Designing a minibinder for the edge of a cadherin-like beta sandwich

The binder covers an exposed strand edge on a cadherin-like beta sandwich domain-containing protein, along with a neighbouring strand and a short helix. It has 68 residues and pairs its fourth strand with that edge, while its own helix lies alongside.

Target: MANLTGFRRDNDGLFATKDPSSNIQWGLDFTDYLASGDSISSASATISTVTGDSTPLDFPTNMATDVYITGGKLVSIRLEAGSVQNVYTIKVTIVTAQGDTDARSFRVIVQEKTL

Starting binder: SYLRLELLSKNFVWVLEYDKEDDSYILTIYDKDGKMMFSILMDKVSEERVLEVIEEIRKILKEKYGDN

Predicted starting complex, target first:
């Protein structure tokens, strides 16, 4: 079931599955968080590391093109690579035009595409 | 405890899911080979906002990958 659904939730919270060969965008909508008339002014993201990981989940080489703010309310992040069966934690942090700061995290589980 | 809709296009499969327990919409786009290309989480938003996001993503896909 996991190969056809992006974000899901389990007992440990929000997660998604990713094929290691995919160069994919992950979006978080912040509309419910944002106050009336507010918008996202900046966004950043971090990816957890795993010791000895030869092919870590990573941003493509240009961070400015890897984290996008769309319509002032949606943040998308482009991710590449990742070692099969590794679990990575992604933390997305925003600063709003009105000066608020918030963050959301999710796990990315890297799996080969199932035939 | 959730709803799932699939839409097929020439190059993509669009899957929209709603999880009643978390009041969350999840939009996932797959290419024709079944690889996930884009996934969007929308917590506690209206259906109107979901449609706005779908249109925003459609424009991104059209710009990067051609007509959808």
């Amino acid at each position: 079931m996991a190969n056809l659904t992006g974000f899901r939730r389990d007992n440990d919270g929000l997660f998604a599955t990713k094929d290691p060969s995919s160069n994919i965008q992950w979006g978080l909508d912040f509309t419910d968080y944002l106050a009336s008339g507010d918008s996202i002014s900046s966004a950043s993201a971090t990816i957890s590391t795993v010791t000895g990981d030869s092919t870590p989940l990573d941003f493509p080489t240009n961070m400015a093109t890897d984290v996008y703010i769309t319509g002032g309310k949606l943040v998308s992040i482009r991710l590449e690579a990742g070692s099969v069966q590794n679990v990575y934690t992604i933390k997305v942090t925003i600063v709003t035009a009105q000066g608020d700061t918030d963050a959301r995290s999710f796990r990315v589980i890297v799996q080969e595409k199932t035939l | 405890s959730y709803l799932r809709l699939e839409l097929l296009s020439k190059n993509f499969v669009w899957v929209l899911e709603y999880d009643k327990e978390d009041d969350s919409y999840i939009l996932t786009i797959y290419d024709k080979d079944g690889k996930m290309m884009f996934s969007i989480l929308m917590d506690k938003v209206s259906e109107e906002r979901v449609l706005e996001v779908i249109e925003e993503i459609r424009k991104i896909l059209k710009e990067k990958y051609g007509d959808n």

All structures and binding outcomes here are computed predictions, not laboratory measurements. Substitutions always refer to the binder, and each trial is compared with the parent, the best design up to that point.

1. Problem: On the pairing strand, I40 touches target G27 and L74, and M42 touches target D29. What does I40M/M42W do to binding? Solution: It sharply weakens predicted binding. The variant has no reliable placement, perhaps because it loses a strand-favoring isoleucine while adding a bulky ring.

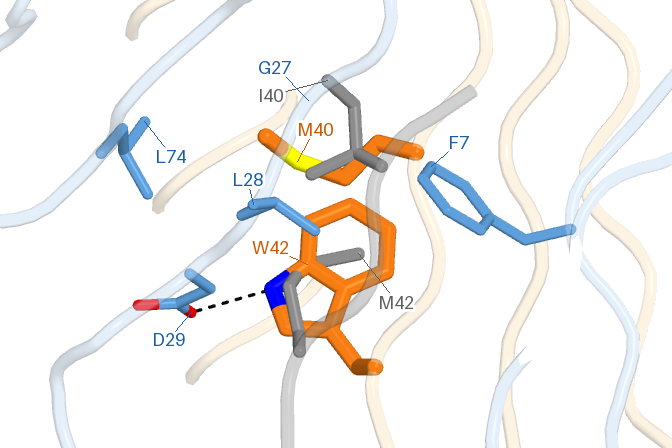
I40M/M42W near target G27, D29 and L74, with old side chains gray, new ones orange and target residues blue. Dashes in these pictures mark polar contacts in a single prediction; some don't hold up in repeat predictions, and the text doesn't count them.

2. Problem: S39, mid-strand, hydrogen-bonds to the backbone of target F7. From the helix, R49 forms a salt bridge with target D29. Is S39R/R49V a stronger or weaker binder than the parent? Solution: Much weaker, as modelled. Its position becomes uncertain. Arginine may crowd the serine's site, and valine cannot supply the salt bridge.

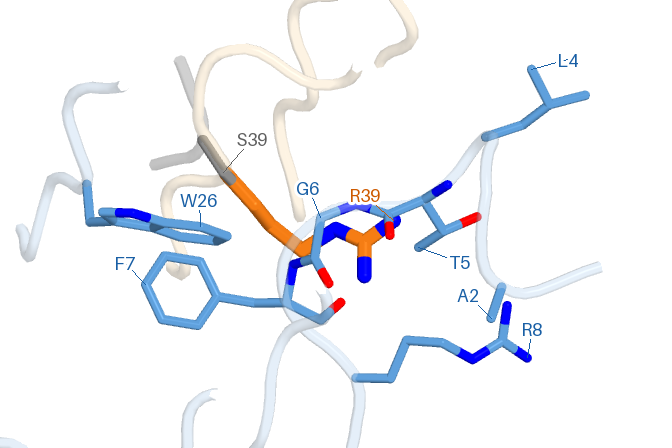
S39R overlaid on the parent's pose, near target G6, F7 and W26.

3. Problem: Loop residue K44 touches target D32, and helix residue E56 touches target T70. If I introduce K44R/E56P, does binding go down? Solution: Yes, predicted binding drops steeply. No dependable complex emerges. Arginine keeps the charge, so the helix-breaking proline is the likelier culprit.

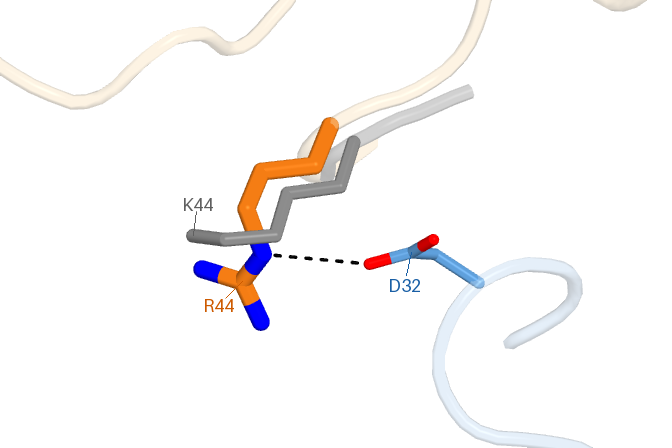
K44R beside target D32.

4. Problem: S39 also pairs its backbone with target Q25 and G27, while R49 also hydrogen-bonds to target T31. What does S39P/R49D do to binding? Solution: It greatly weakens computed binding. The docking is unresolved. Proline lacks the backbone NH used in pairing, and aspartate could repel target D29.

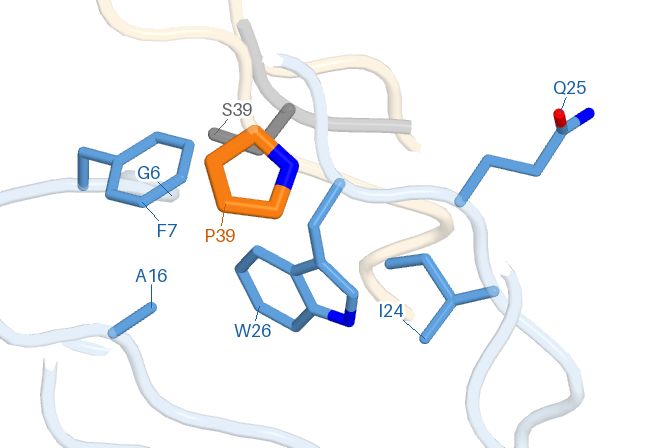
S39P overlaid on the parent's pose, near target F7, Q25 and W26.

5. Problem: E17, on the second strand, has no lasting target contact, while I26, on the third, rests against target F7. Is E17V/I26A stronger or weaker? Solution: Far weaker in the prediction. The binder finds no clear position, possibly because alanine covers less of the aromatic ring.

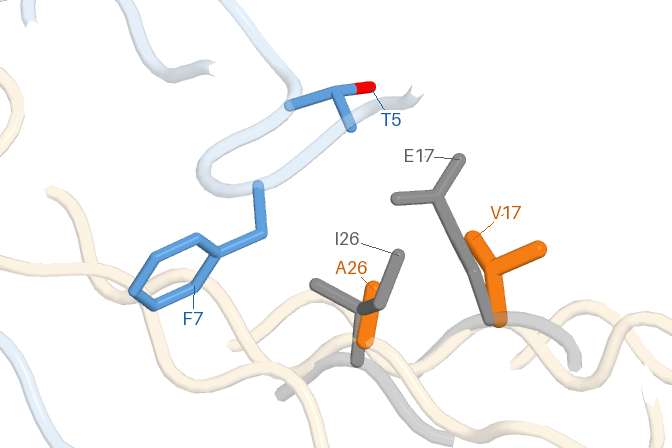
E17V/I26A overlaid on the parent's pose, near target T5 and F7.

6. Problem: I26 meets target F7, and M42 meets target D29. If I introduce I26A/M42F, does binding go down? Solution: Yes, expected binding falls sharply. The placement is again uncertain. Two losses sharing I26A cast suspicion on it, though it is never tested alone.

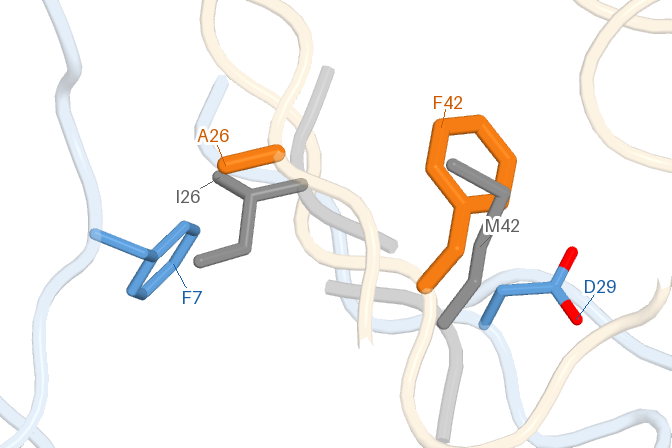
I26A/M42F near target F7 and D29.

7. Problem: On the pairing strand, F38 lies against target Q25 and S76, and S39 bonds to target F7. What does F38S/S39A do to binding? Solution: It strengthens predicted binding, and this variant becomes the parent. S38 hydrogen-bonds to the backbone of target Q25, while A39 keeps its pairing and fits against target G6, F7 and W26. Binder V45 gains contact with target T31, though M37 loses a backbone bond. Small side chains may let the strand settle differently.

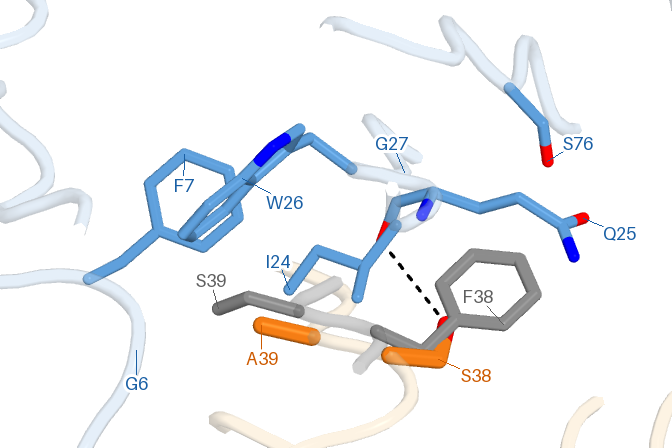
F38S/S39A near target G6, F7, Q25 and W26.

8. Problem: In this parent, E17 hydrogen-bonds to target T5, and third-strand Y30 touches target L4 and bonds to its backbone. Is E17K/Y30R stronger or weaker? Solution: Weaker, as computed. K17 makes no persistent contact and R30 only grazes target L4, so a looser hold on this loop may be responsible.

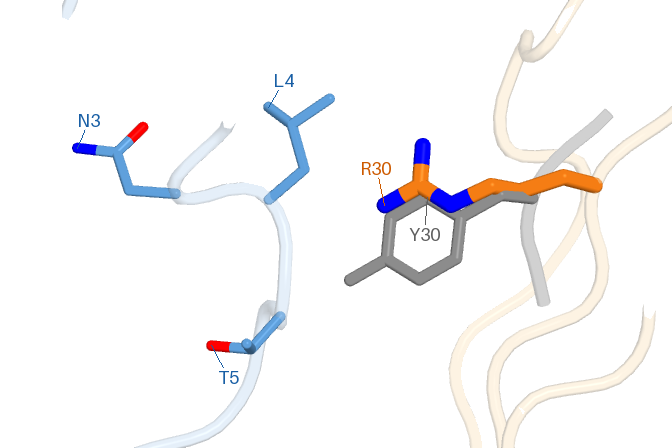
Y30R near target N3, L4 and T5.

9. Problem: E17 contacts target T5, and A39 nestles against target G6, F7 and W26. If I introduce E17H/A39H, does binding go down? Solution: Yes, modelled binding drops a long way. H39 adds bonds to the backbone of target T5 and F7, but H17 disengages, and binder S24, I26 and Y30 lose contacts. The larger ring may displace the neighbouring strand.

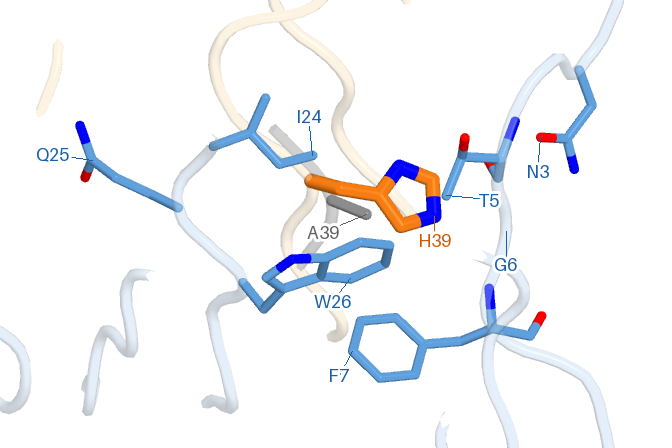
A39H near target T5, F7 and W26.

10. Problem: Loop residue D22 touches target R9, and S38 bonds to the backbone of target Q25. What does D22E/S38D do to binding? Solution: It severely weakens predicted binding. No trustworthy arrangement remains to explain why, though aspartate is generally a poor strand former.

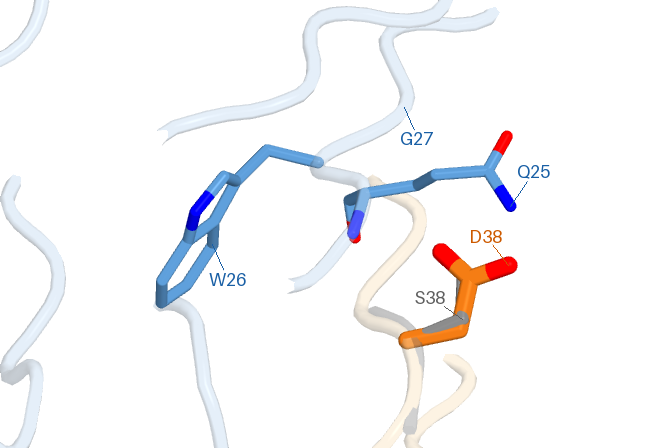
S38D near target Q25, W26 and G27.

11. Problem: With D22 still against target R9 and S38 bonded to target Q25, is D22A/S38W stronger or weaker? Solution: Stronger in the prediction, making it the new parent. A22 still touches target R9. W38 covers target Q25 and S76 and hydrogen-bonds to the latter, and binder M37 regains its backbone bond. Tryptophan plausibly suits this polar patch by combining a broad face with a hydrogen-bond donor.

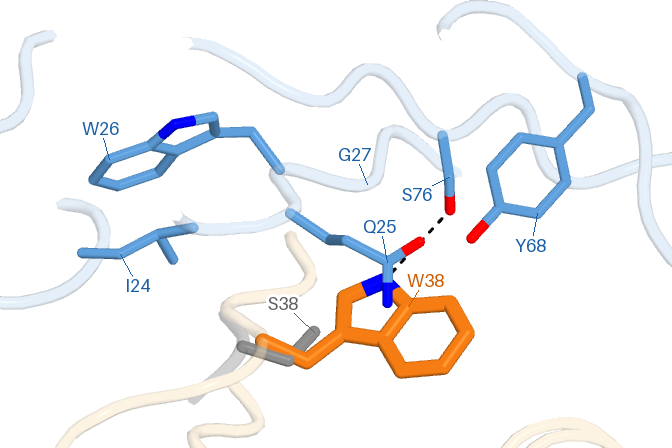
S38W near target Q25, Y68 and S76.

12. Problem: M37 pairs its backbone with target Q25, and A39 touches target F7 and W26. If I introduce M37Y/A39S, does binding go down? Solution: No, predicted binding goes up, and both substitutions carry forward. Y37 adds a hydrogen bond to target Q25, and the restored S39 bonds to the backbone of target F7. Together these may outweigh the lost contact between binder I60 and target T70.

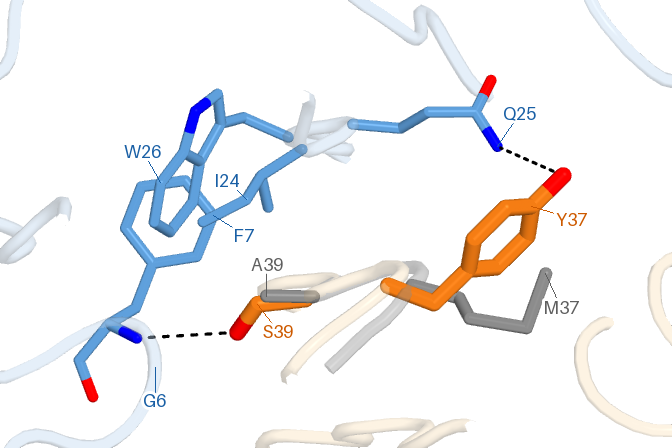
M37Y/A39S near target F7, Q25 and W26.

13. Problem: On the helix, E56 rests against target T70, which I60 only brushes. What does E56F/I60L do to binding? Solution: It weakens computed binding considerably. F56 keeps the contact and L60 makes no stable one. Farther away, binder T28 gains a bond to target T5, but E17 loses a salt bridge to target R8 and Y37 its added bond to target Q25. The local contacts do not explain the size of the drop.

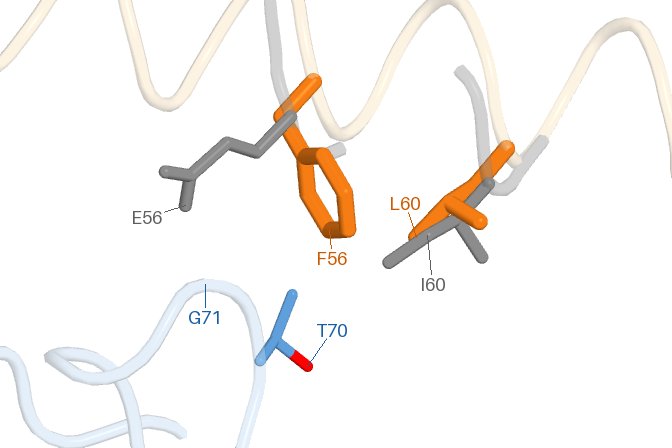
E56F/I60L near target T70 and G71.

14. Problem: Third-strand S24 hydrogen-bonds to target R9, and D43, on the pairing strand, forms a salt bridge with it. Is S24Q/D43M stronger or weaker? Solution: Weaker, as modelled. Q24 keeps the hydrogen bond, but M43 only skims target R9, D32 and R104, and binder E17, A22 and Y37 each lose an interaction. Removing the arginine's charge partner is a likely cost.

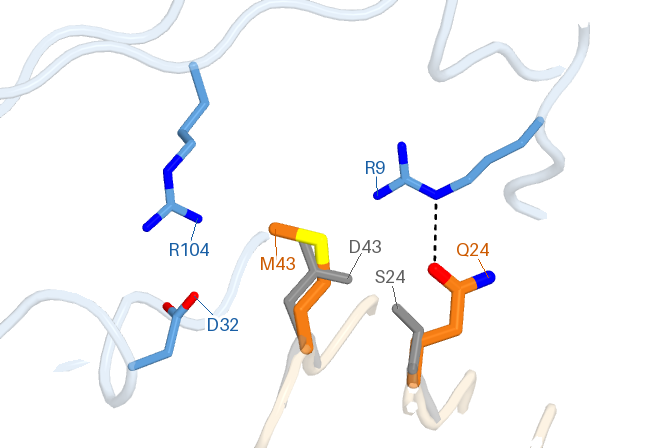
S24Q/D43M near target R9, D32 and R104.

15. Problem: Loop residue V45 touches target T31, and R49 engages target D29, T31 and K73. If I introduce V45S/R49Y, does binding go down? Solution: Yes, expected binding falls steeply. The binder cannot be placed with confidence, perhaps because neither the valine's nonpolar surface nor the arginine's charge is replaced.

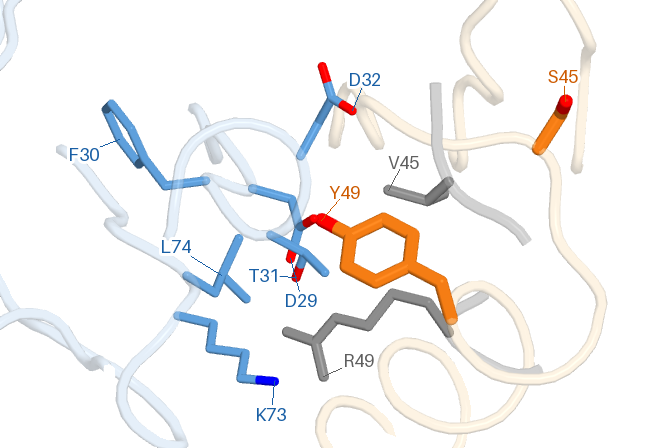
V45S/R49Y overlaid on the parent's pose, near target D29, T31 and K73.

16. Problem: S39 bonds to target F7, while L41, farther along the strand, sits among target F7, L14 and L28. What does S39D/L41I do to binding? Solution: It weakens predicted binding. I41 keeps the same partners and D39 adds a bond to the backbone of target G6, but binder Y37 loses its added bond to target Q25. Burying a charge beside target W26 may cost more than the new bond returns.

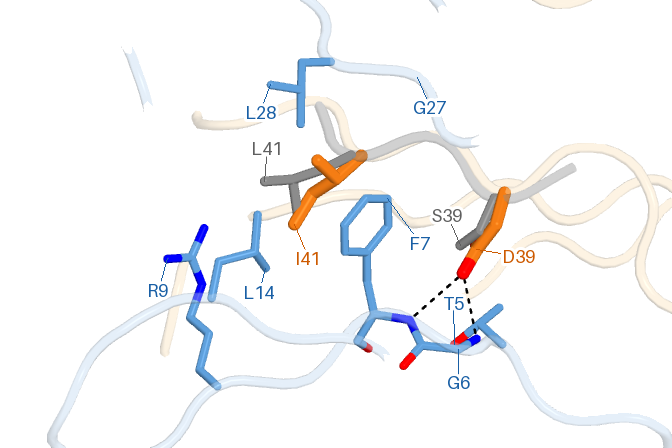
S39D/L41I near target G6, F7, L14 and L28.

17. Problem: L41 occupies the hydrophobic patch of target F7, L14 and L28, and R49 forms its salt bridge with target D29. Is L41F/R49Q stronger or weaker? Solution: Much weaker in the prediction. F41 reaches the same patch, and Q49 hydrogen-bonds to target D29 and T31 without the charge pairing. Binder S24 and D43 also lose their bonds to target R9, suggesting that the larger ring may shift the interface.

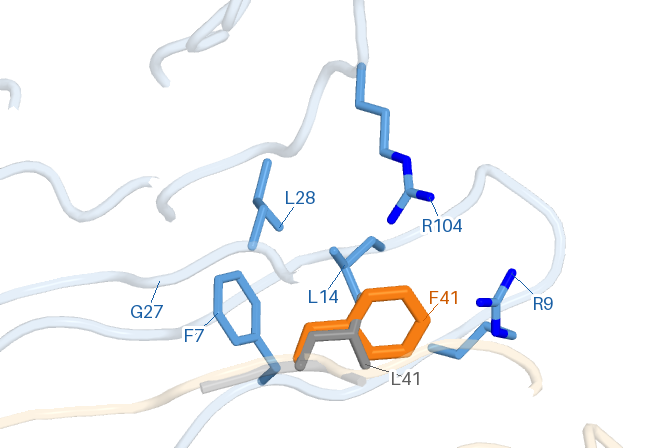
L41F near target F7, R9, L14 and L28.

The best design comes from trial 12. It differs from the start by D22A/M37Y/F38W, has a confidently modelled interface, and is predicted to bind far better.

Final binder: SYLRLELLSKNFVWVLEYDKEADSYILTIYDKDGKMYWSILMDKVSEERVLEVIEEIRKILKEKYGDN

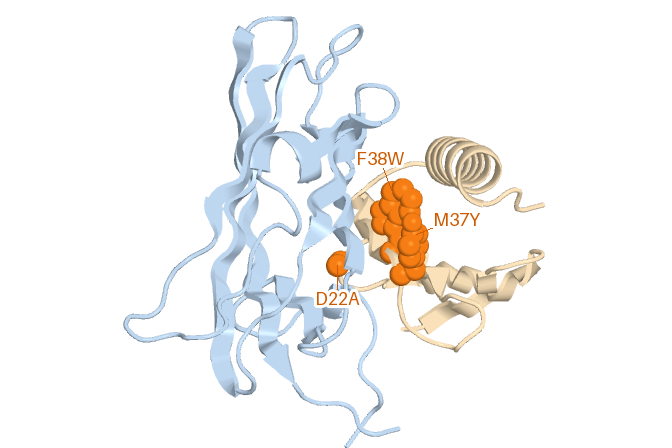
The final complex, with the target pale blue, the binder pale orange and side chains that differ from the start as orange spheres.

Because every trial changes two residues, the preferences at single positions are inferences. The predictions favor an unbroken strand across binder positions 37 to 41, paired with target Q25, G27 and D29. They favor aromatics that can hydrogen-bond at 37 and 38, a small serine or alanine at 39, and leucine at 41, with I26 helping to cover target F7. Around that core, they favor two salt bridges, from binder D43 to target R9 and from binder R49 to target D29. Every variant that replaces R49 fares far worse.

The changes to avoid, on these predictions, are proline in the pairing strand or helix, bulk or charge at 39, aromatic rings at 41 and 42, shrinking I26, and giving up either salt bridge for a neutral contact.